# Varying a nanobody against a MIP18 family-like domain-containing protein

Target, a MIP18 family-like domain-containing protein: MVSETAVYEVLKGCYDPEIPINVVDLGLVYGVAVDGDAVIIDLTLTSVGCPLAGEVVAQVREAAKSLEGVSEATVNLVWSPPWMPNMASEEGKQMLSMMGVPI

Starting binder, a nanobody of 118 residues: EVQLVESGGGLVQPGRSLTLSCAASGFPYPIPHEGWYRQAPGKQRELVAAISDDGTRYADSVKGRFTISRDNAKNSIYLQMNSLRPEDTALYYCAAVEDVGGRLSLYWGQGTQVTVSS

Predicted structure:
Amino acid sequence: MVSETAVYEVLKGCYDPEIPINVVDLGLVYGVAVDGDAVIIDLTLTSVGCPLAGEVVAQVREAAKSLEGVSEATVNLVWSPPWMPNMASEEGKQMLSMMGVPI
Amino acid sequence: EVQLVESGGGLVQPGRSLTLSCAASGFPYPIPHEGWYRQAPGKQRELVAAISDDGTRYADSVKGRFTISRDNAKNSIYLQMNSLRPEDTALYYCAAVEDVGGRLSLYWGQGTQVTVSS
Repeated sequence: MVSETAVYEVLKGCYDPEIPINVVDLGLVYGVAVDGDAVIIDLTLTSVGCPLAGEVVAQVREAAKSLEGVSEATVNLVWSPPWMPNMASEEGKQMLSMMGVPI
Repeated sequence: EVQLVESGGGLVQPGRSLTLSCAASGFPYPIPHEGWYRQAPGKQRELVAAISDDGTRYADSVKGRFTISRDNAKNSIYLQMNSLRPEDTALYYCAAVEDVGGRLSLYWGQGTQVTVSS
């Protein structure tokens, strides 16, 4: 049975194309649920109109499916609450600060 | 092996100056973002100064007193700290954000202690 921790770890290999920090450290993963061999991920993006949204969703879905014991992964693209930089992890915030993004 | 090595910390009197150095090795070059952070006891690590091809940025508390610079030939950055105050006392960390294949990662040095005291 796959753990939520293992899912979060594999998602650190998935990156936002506009701010190329991994989706976990950037704070874009709003939730992970595991139901047997199925994984459900609530994902947001840094902006609503991102033209590469489909690519990020596919990247996240395939990363979750790569885990041993996962037969299906569903990515729900969600927009509430809107993403803000203060949602990033401590490491994410430090990268954003160095790049000049207000926290 | 990627490595950041700080040097130049020490004990200085208020109003004096100190220069910190950070040598980078093992990075794919160029390094897009580099900077200095500091952490005082019981406080969170904070950005002090950052440098990139787009210029420099400073925390409000150090503007006009601190200057970051970069020597790409030596793969090094520096922090000139003038008019030091007791509140500048902290462990100072060199940091780099590296871009490998369009992916950003953050790297840290071990830190160098700066103590400003009478």

Residues are numbered sequentially along each chain, not by an antibody scheme. Every structure and every change in binding described here is predicted, and none is measured.

The site centres on a helical stretch of the target bearing Q94, M95, S97, M98 and M99, with loop residues Y15 and P20 nearby. The methionines offer a flexible, nonpolar surface, which the binder meets with H33, Y37, A50, V97, L104 and L106. Binder Y37, R57 and L104 form hydrogen bonds to the target's backbone.

Each mutant is made from the best design so far, called the working design, and is compared with it. All mutations are in the binder.

1. The mutations are G to K at position 35, in CDR1, and R to S at position 57, in CDR2. G35 grazes target M98, while R57 hydrogen-bonds to the backbone of target S97 and M98 and rests against G100. As a result of the pair, much predicted affinity is lost. No reliable binding arrangement emerges. Lysine may crowd the methionine surface, and serine is probably too short to replace arginine's bonds.

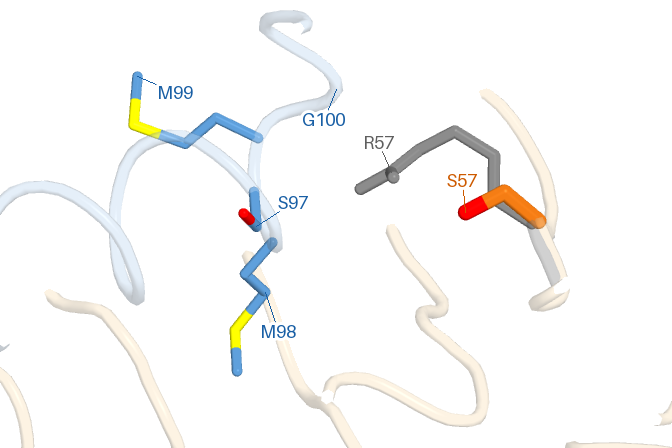
R to S at position 57 is laid onto the earlier pose, with the old side chain gray, the new one orange and target S97, M98, M99 and G100 blue. In every panel, a dashed line is a polar contact in that particular model; a bond that most other predictions lack is treated as absent in the text.

2. This mutant carries R to K at position 57 and A to G at position 95, in CDR3. R57 bonds to the target's backbone, and binder A95 lightly brushes target M98. With both in place, the target is predicted to be engaged far worse than by the working design. The complex cannot be modelled with confidence. Both mutations look conservative, but each shortens a side chain facing the site, and either could be responsible.

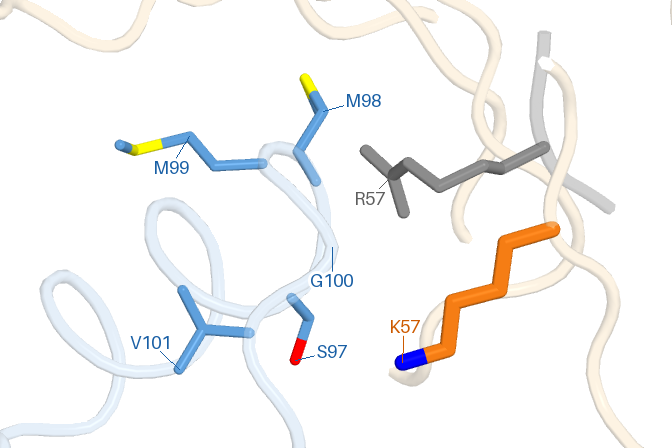
R to K at position 57 is shown beside target residues S97 through V101.

3. The mutations are A to V at position 50, in CDR2, and G to Y at position 101, in CDR3. A50 lies against target M98, whereas G101 has no lasting contact. For this variant, binding is expected to increase, and it becomes the working design. V50 still meets target M98, and Y101 makes no steady contact. Elsewhere, binder H33 gains a hydrogen bond to the backbone of target M98, and binder A95 settles against that residue. Valine plausibly tightens the fit around the methionine, although a contribution from the tyrosine cannot be excluded.

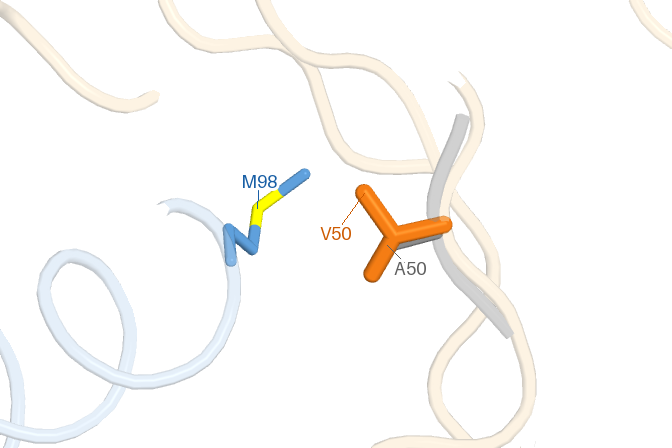
A to V at position 50 is shown with target M98.

4. Here R to M at position 57 accompanies L to S at position 104, in CDR3. R57 bonds to target S97 and M98. L104 shares a backbone hydrogen bond with target P20 and presses against P20 and M99. The double substitution reduces predicted affinity. The binder adopts a different pose, with M57 against target Q94, M95 and M98, and S104 against target E18. Removing a polar anchor and a nonpolar one together may leave too little to hold the original orientation.

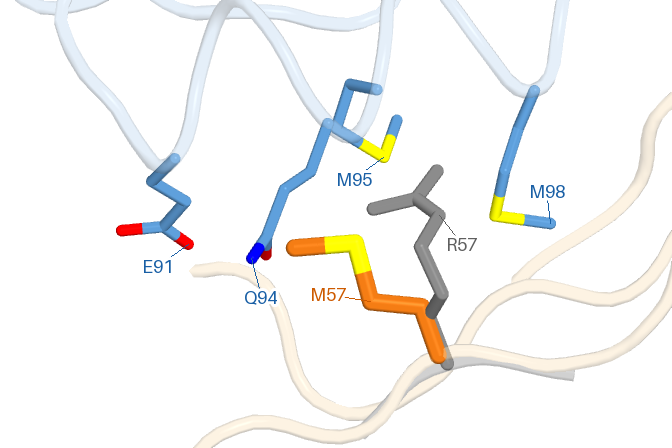
R to M at position 57 is shown near target E91, Q94, M95 and M98, with the old binder laid onto the new pose.

5. The binder is changed by R to K at position 57 alone, where arginine bonds to the backbone of target S97 and M98. What follows for modelled binding is severe impairment. K57 makes neither bond and only skims target G100. Positive charge is evidently not enough: the site seems to need arginine's reach and its flat guanidinium group, which can donate hydrogen bonds to neighbouring carbonyls at once.

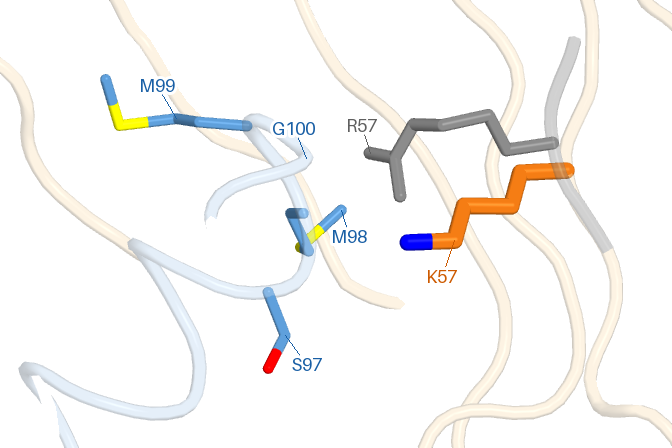
R to K at position 57 is shown with target S97, M98, M99 and G100.

6. The mutation is G to F at position 35, where glycine just reaches target M98. As a result, predicted affinity falls sharply. F35 contacts target P20 and M95, but the binder now sits differently. The original arrangement probably has no room for a large side chain here, which would also fit the lysine in mutant 1.

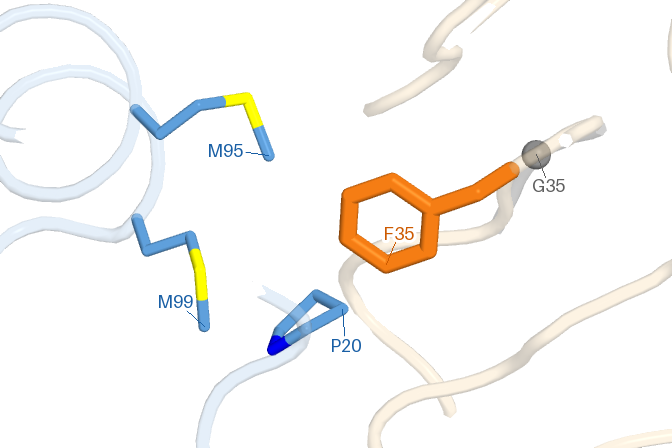
G to F at position 35 is shown near target P20, M95 and M99, with the old binder laid onto the new pose.

7. This mutant combines L to V at position 104 with S to L at position 105. L104 bonds to target P20 and touches M99, while S105 has only glancing contact with target M95. With these in place, modelled engagement is far worse than for the working design. No dependable pose is found, so contacts cannot explain the loss. Changing adjacent residues may disturb the shape of CDR3.

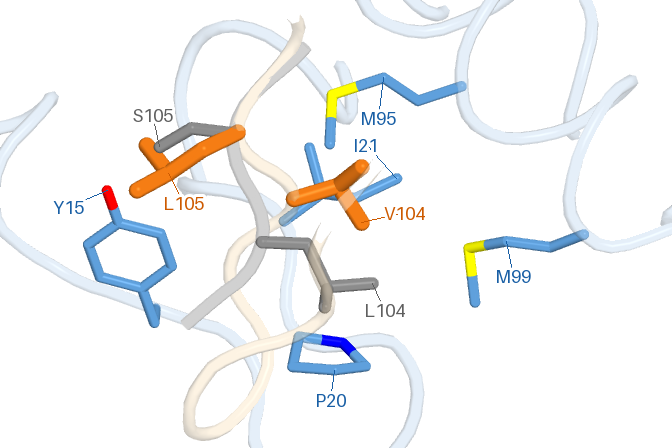
L to V at position 104 and S to L at position 105 are laid onto the earlier pose near target P20, I21, M95 and M99.

8. The mutations are H to R at position 33, in CDR1, and R to Q at position 103, in CDR3. H33 lies against target M98 and M99 and bonds to the M98 backbone, and R103 leans on target Y15. Binding is expected to decrease greatly relative to the working design. Both new residues keep their packing partners, but the hydrogen bond disappears. Binder A95 also loses target M98, while binder L106 gains target Q94. A charged arginine may suit the methionines poorly, or glutamine may cover the tyrosine less well.

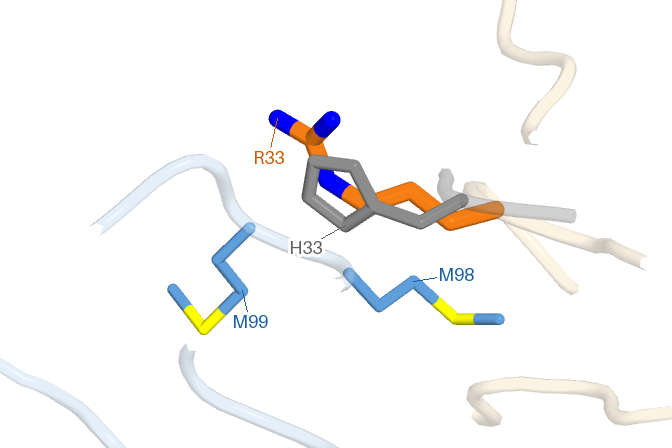
H to R at position 33 is shown with target M98 and M99.

9. R to N at position 57 comes with A to L at position 95. R57 bonds to the backbone of target S97 and M98, and binder A95 sits against M98. These substitutions strongly reduce computed affinity. The binder's placement is uncertain. Asparagine can donate hydrogen bonds but has much less reach than arginine, and leucine may overfill the space that alanine occupies.

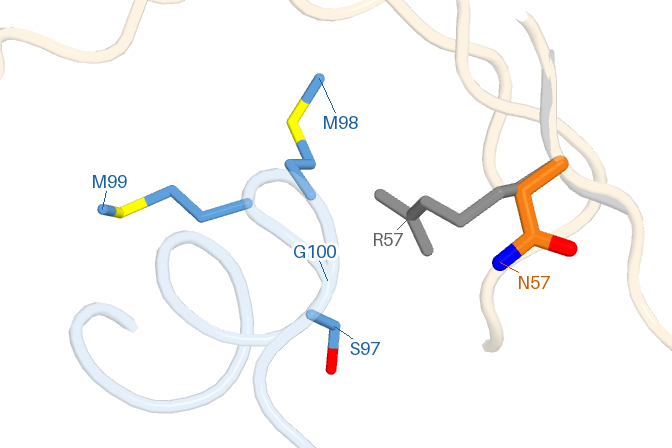
R to N at position 57 is laid onto the earlier pose beside target S97, M98, M99 and G100.

10. The binder is changed by V to Y at position 97, a CDR3 residue in contact with target M98. What follows is a large impairment of predicted binding. No convincing complex is obtained. Since this is the only mutation, the loss belongs to the tyrosine, whose long, rigid side chain probably cannot fit so close to the target helix.

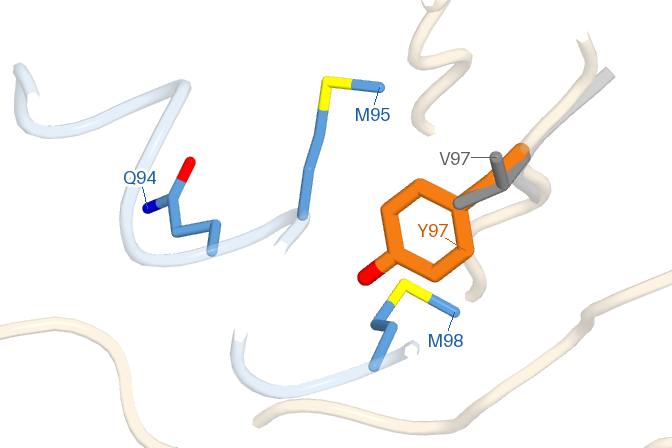
V to Y at position 97 is laid onto the earlier pose near target Q94, M95 and M98.

11. The mutations are V to T at position 50 and L to V at position 104. V50 touches target M98, and L104 holds target P20 and M99. As a result of the two, predicted affinity is lost. T50 still meets M98, and V104 keeps the backbone bond and both partners while adding target I21 and M95. Binder L106 also gains target Q94. These contacts do not explain the decline. One possibility is that threonine's hydroxyl is costly to bury against methionine.

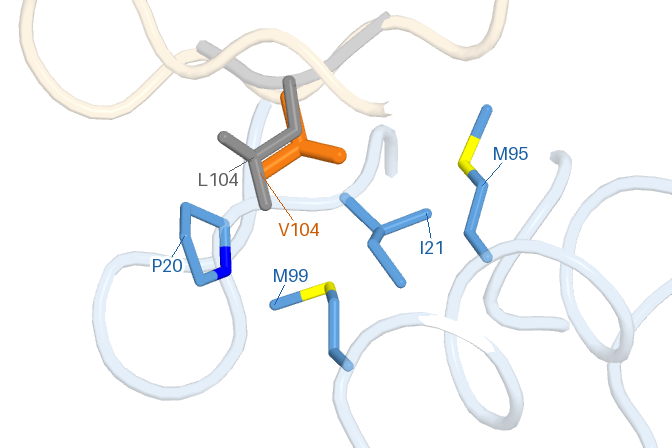
L to V at position 104 is shown with target P20, I21, M95 and M99.

12. This mutant has V to I at position 97 and V to K at position 100. V97 rests on target M98, and V100 has no persistent partner on the target. With the pair in place, the target is predicted to be engaged better, and both mutations enter the working design. I97 reaches target M95, M98 and M99, while K100 makes no stable contact. Isoleucine's extra carbon likely fills space among the methionines without the bulk of tyrosine, though its effect is not separated from the lysine's.

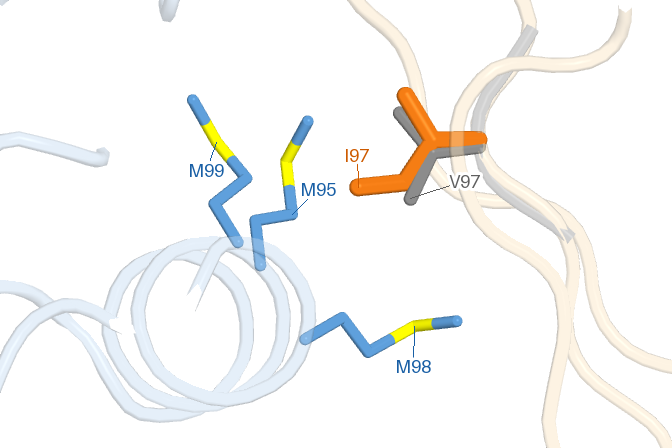
V to I at position 97 is shown with target M95, M98 and M99.

13. R to Y at position 57 is paired with L to V at position 104. R57 bonds to target S97 and M98, and L104 contacts target P20 and M99. Binding is expected to drop steeply relative to the working design. The modelling settles on no trustworthy pose. Valine can preserve the bond to P20, as in mutant 11, so suspicion falls mainly on the loss of arginine.

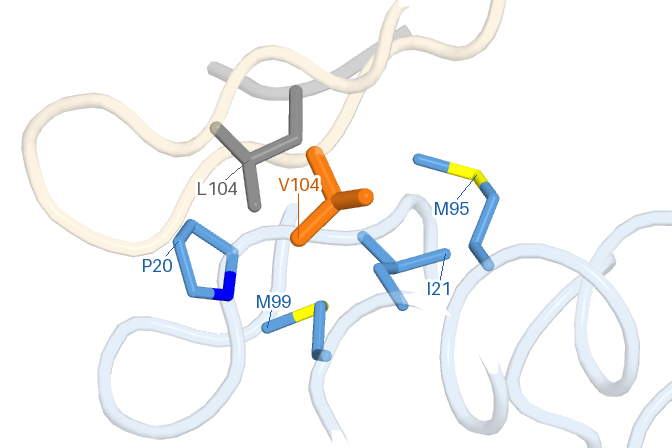
L to V at position 104 is laid onto the earlier pose near target P20, I21, M95 and M99.

14. The mutations are G to M at position 102 and R to I at position 103. G102 brushes target P20, and R103 lies along target Y15. Together they greatly reduce predicted affinity. The new contacts cannot be assigned reliably. Glycine may permit a turn in CDR3 that methionine resists, and branched isoleucine may be a poor substitute for arginine against an aromatic ring.

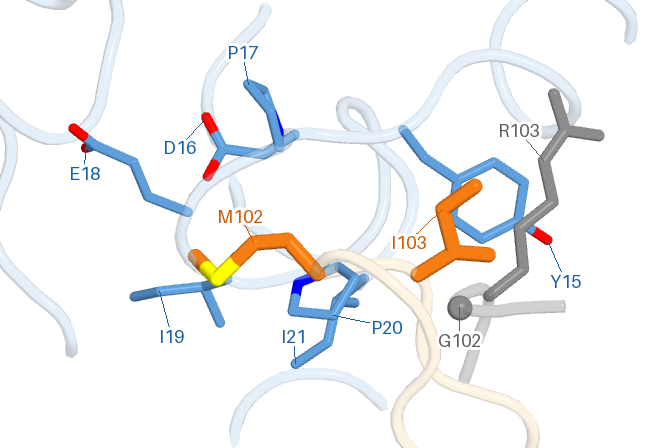
G to M at position 102 and R to I at position 103 are laid onto the earlier pose beside target Y15 through I21.

15. The binder is changed by R to L at position 103 and L to N at position 106. R103 contacts target Y15, while L106 rests against target E91 and M95. Marked impairment of computed binding follows. No well-defined pose remains. Asparagine would bring a polar amide to a methionine, and leucine cannot offer the cation–aromatic attraction available to arginine, so both may contribute.

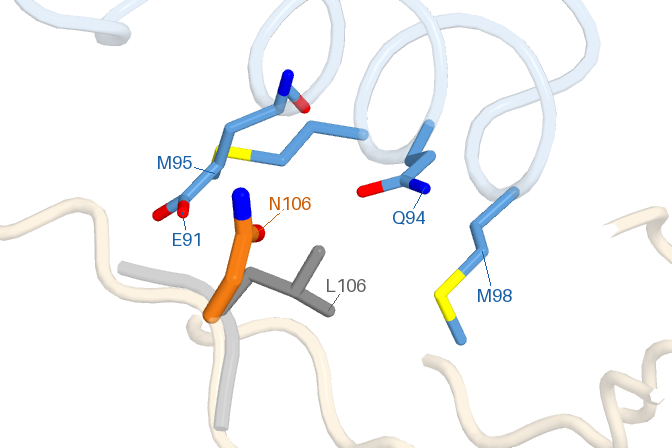
L to N at position 106 is laid onto the earlier pose near target E91, Q94, M95 and M98.

16. This mutant carries R to P at position 57 and R to M at position 103. The first arginine bonds to target S97 and M98, and the second meets target Y15. As a result of these mutations, a great deal of predicted affinity is lost. The binder cannot be placed with assurance. Proline donates no hydrogen bonds and may distort the local backbone, which could account for the loss whatever the methionine does.

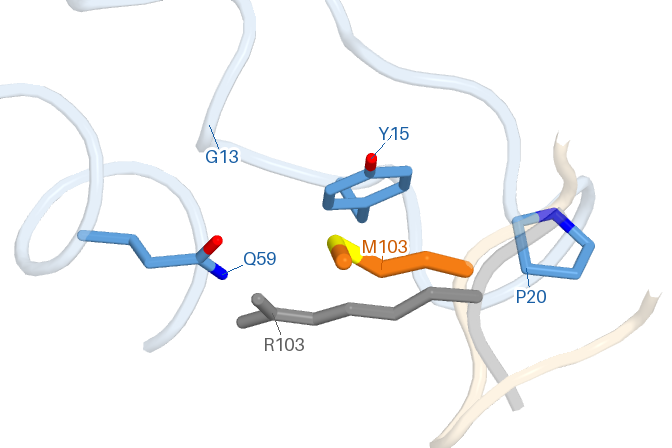
R to M at position 103 is laid onto the earlier pose near target G13, Y15, P20 and Q59.

17. The mutations are A to G at position 95 and G to D at position 102. Binder A95 touches target M98, and G102 only just meets target P20. With both in place, modelled engagement is much weaker than for the working design. The geometry of the complex is unresolved. Removing alanine's methyl group may leave a gap beside M98, while aspartate may restrict the loop or put charge near a nonpolar patch.

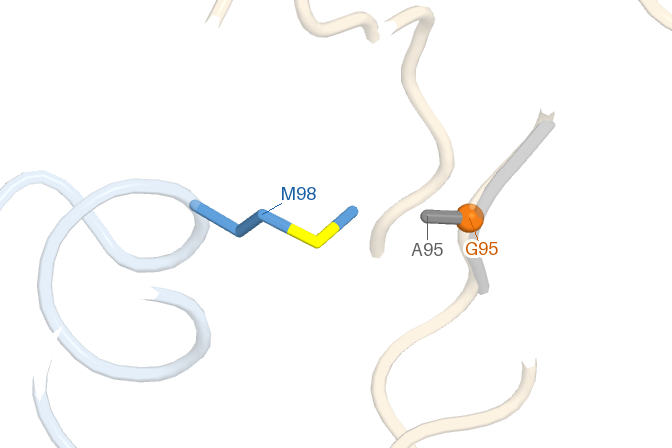
A to G at position 95 is laid onto the earlier pose beside target M98.

18. The mutation is H to Y at position 33, where histidine contacts target M98 and M99 and bonds to the M98 backbone. Binding is expected to increase relative to the working design, and the mutation is kept. Y33 lies against both methionines without that hydrogen bond. Its larger aromatic face probably suits their sulfur-containing side chains well enough to outweigh the missing bond.

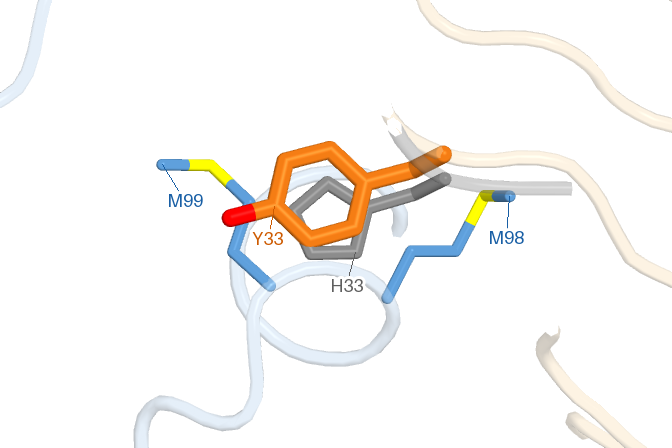
H to Y at position 33 is shown with target M98 and M99.

The best design overall is mutant 18, which is predicted to bind far better than the start and has a confidently modelled interface. It carries H to Y at position 33, A to V at position 50, V to I at position 97, V to K at position 100 and G to Y at position 101.

Final sequence: EVQLVESGGGLVQPGRSLTLSCAASGFPYPIPYEGWYRQAPGKQRELVAVISDDGTRYADSVKGRFTISRDNAKNSIYLQMNSLRPEDTALYYCAAIEDKYGRLSLYWGQGTQVTVSS

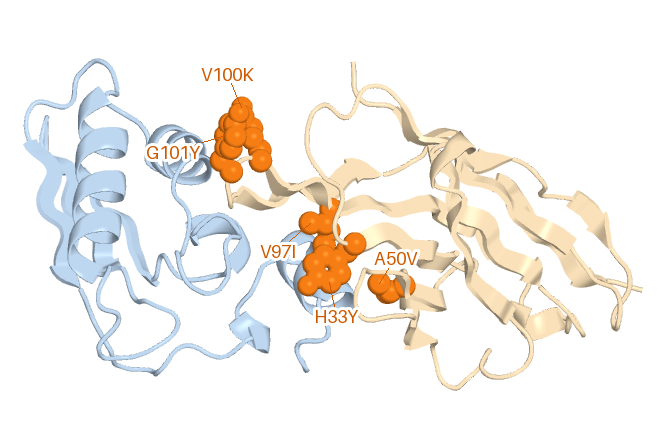
The whole final complex is shown with the target pale blue, the binder pale orange and the side chains that differ from the start as orange spheres.

The predictions favor a binder that surrounds target M98 and its neighbouring methionines with closely fitted, largely nonpolar side chains. That means tyrosine at binder position 33, valine at 50, alanine at 95 and isoleucine at 97, with glycine leaving room at 35. Among the gains, only that of Y33 is isolated. V50 and I97 arrive alongside Y101 and K100, which make no steady target contact.

Around this core, the predictions favor arginine at binder position 57 to bond with the backbone of target S97 and M98. They also favor keeping binder R103 against target Y15, L104 against target P20 and M99, and L106 against target E91 and M95, along with glycine at 102, although this evidence comes from paired mutations. Binder framework residues Y37, L47 and W108 complete the interface at target Q94, S97 and M98, and are never varied.

The changes to avoid, by these predictions, are replacing R57, even with lysine, and putting a bulky ring at 35 or 97. Less certainly, they include placing charged or small polar side chains against the methionines. A close fit appears to matter more on this surface than simply touching additional residues.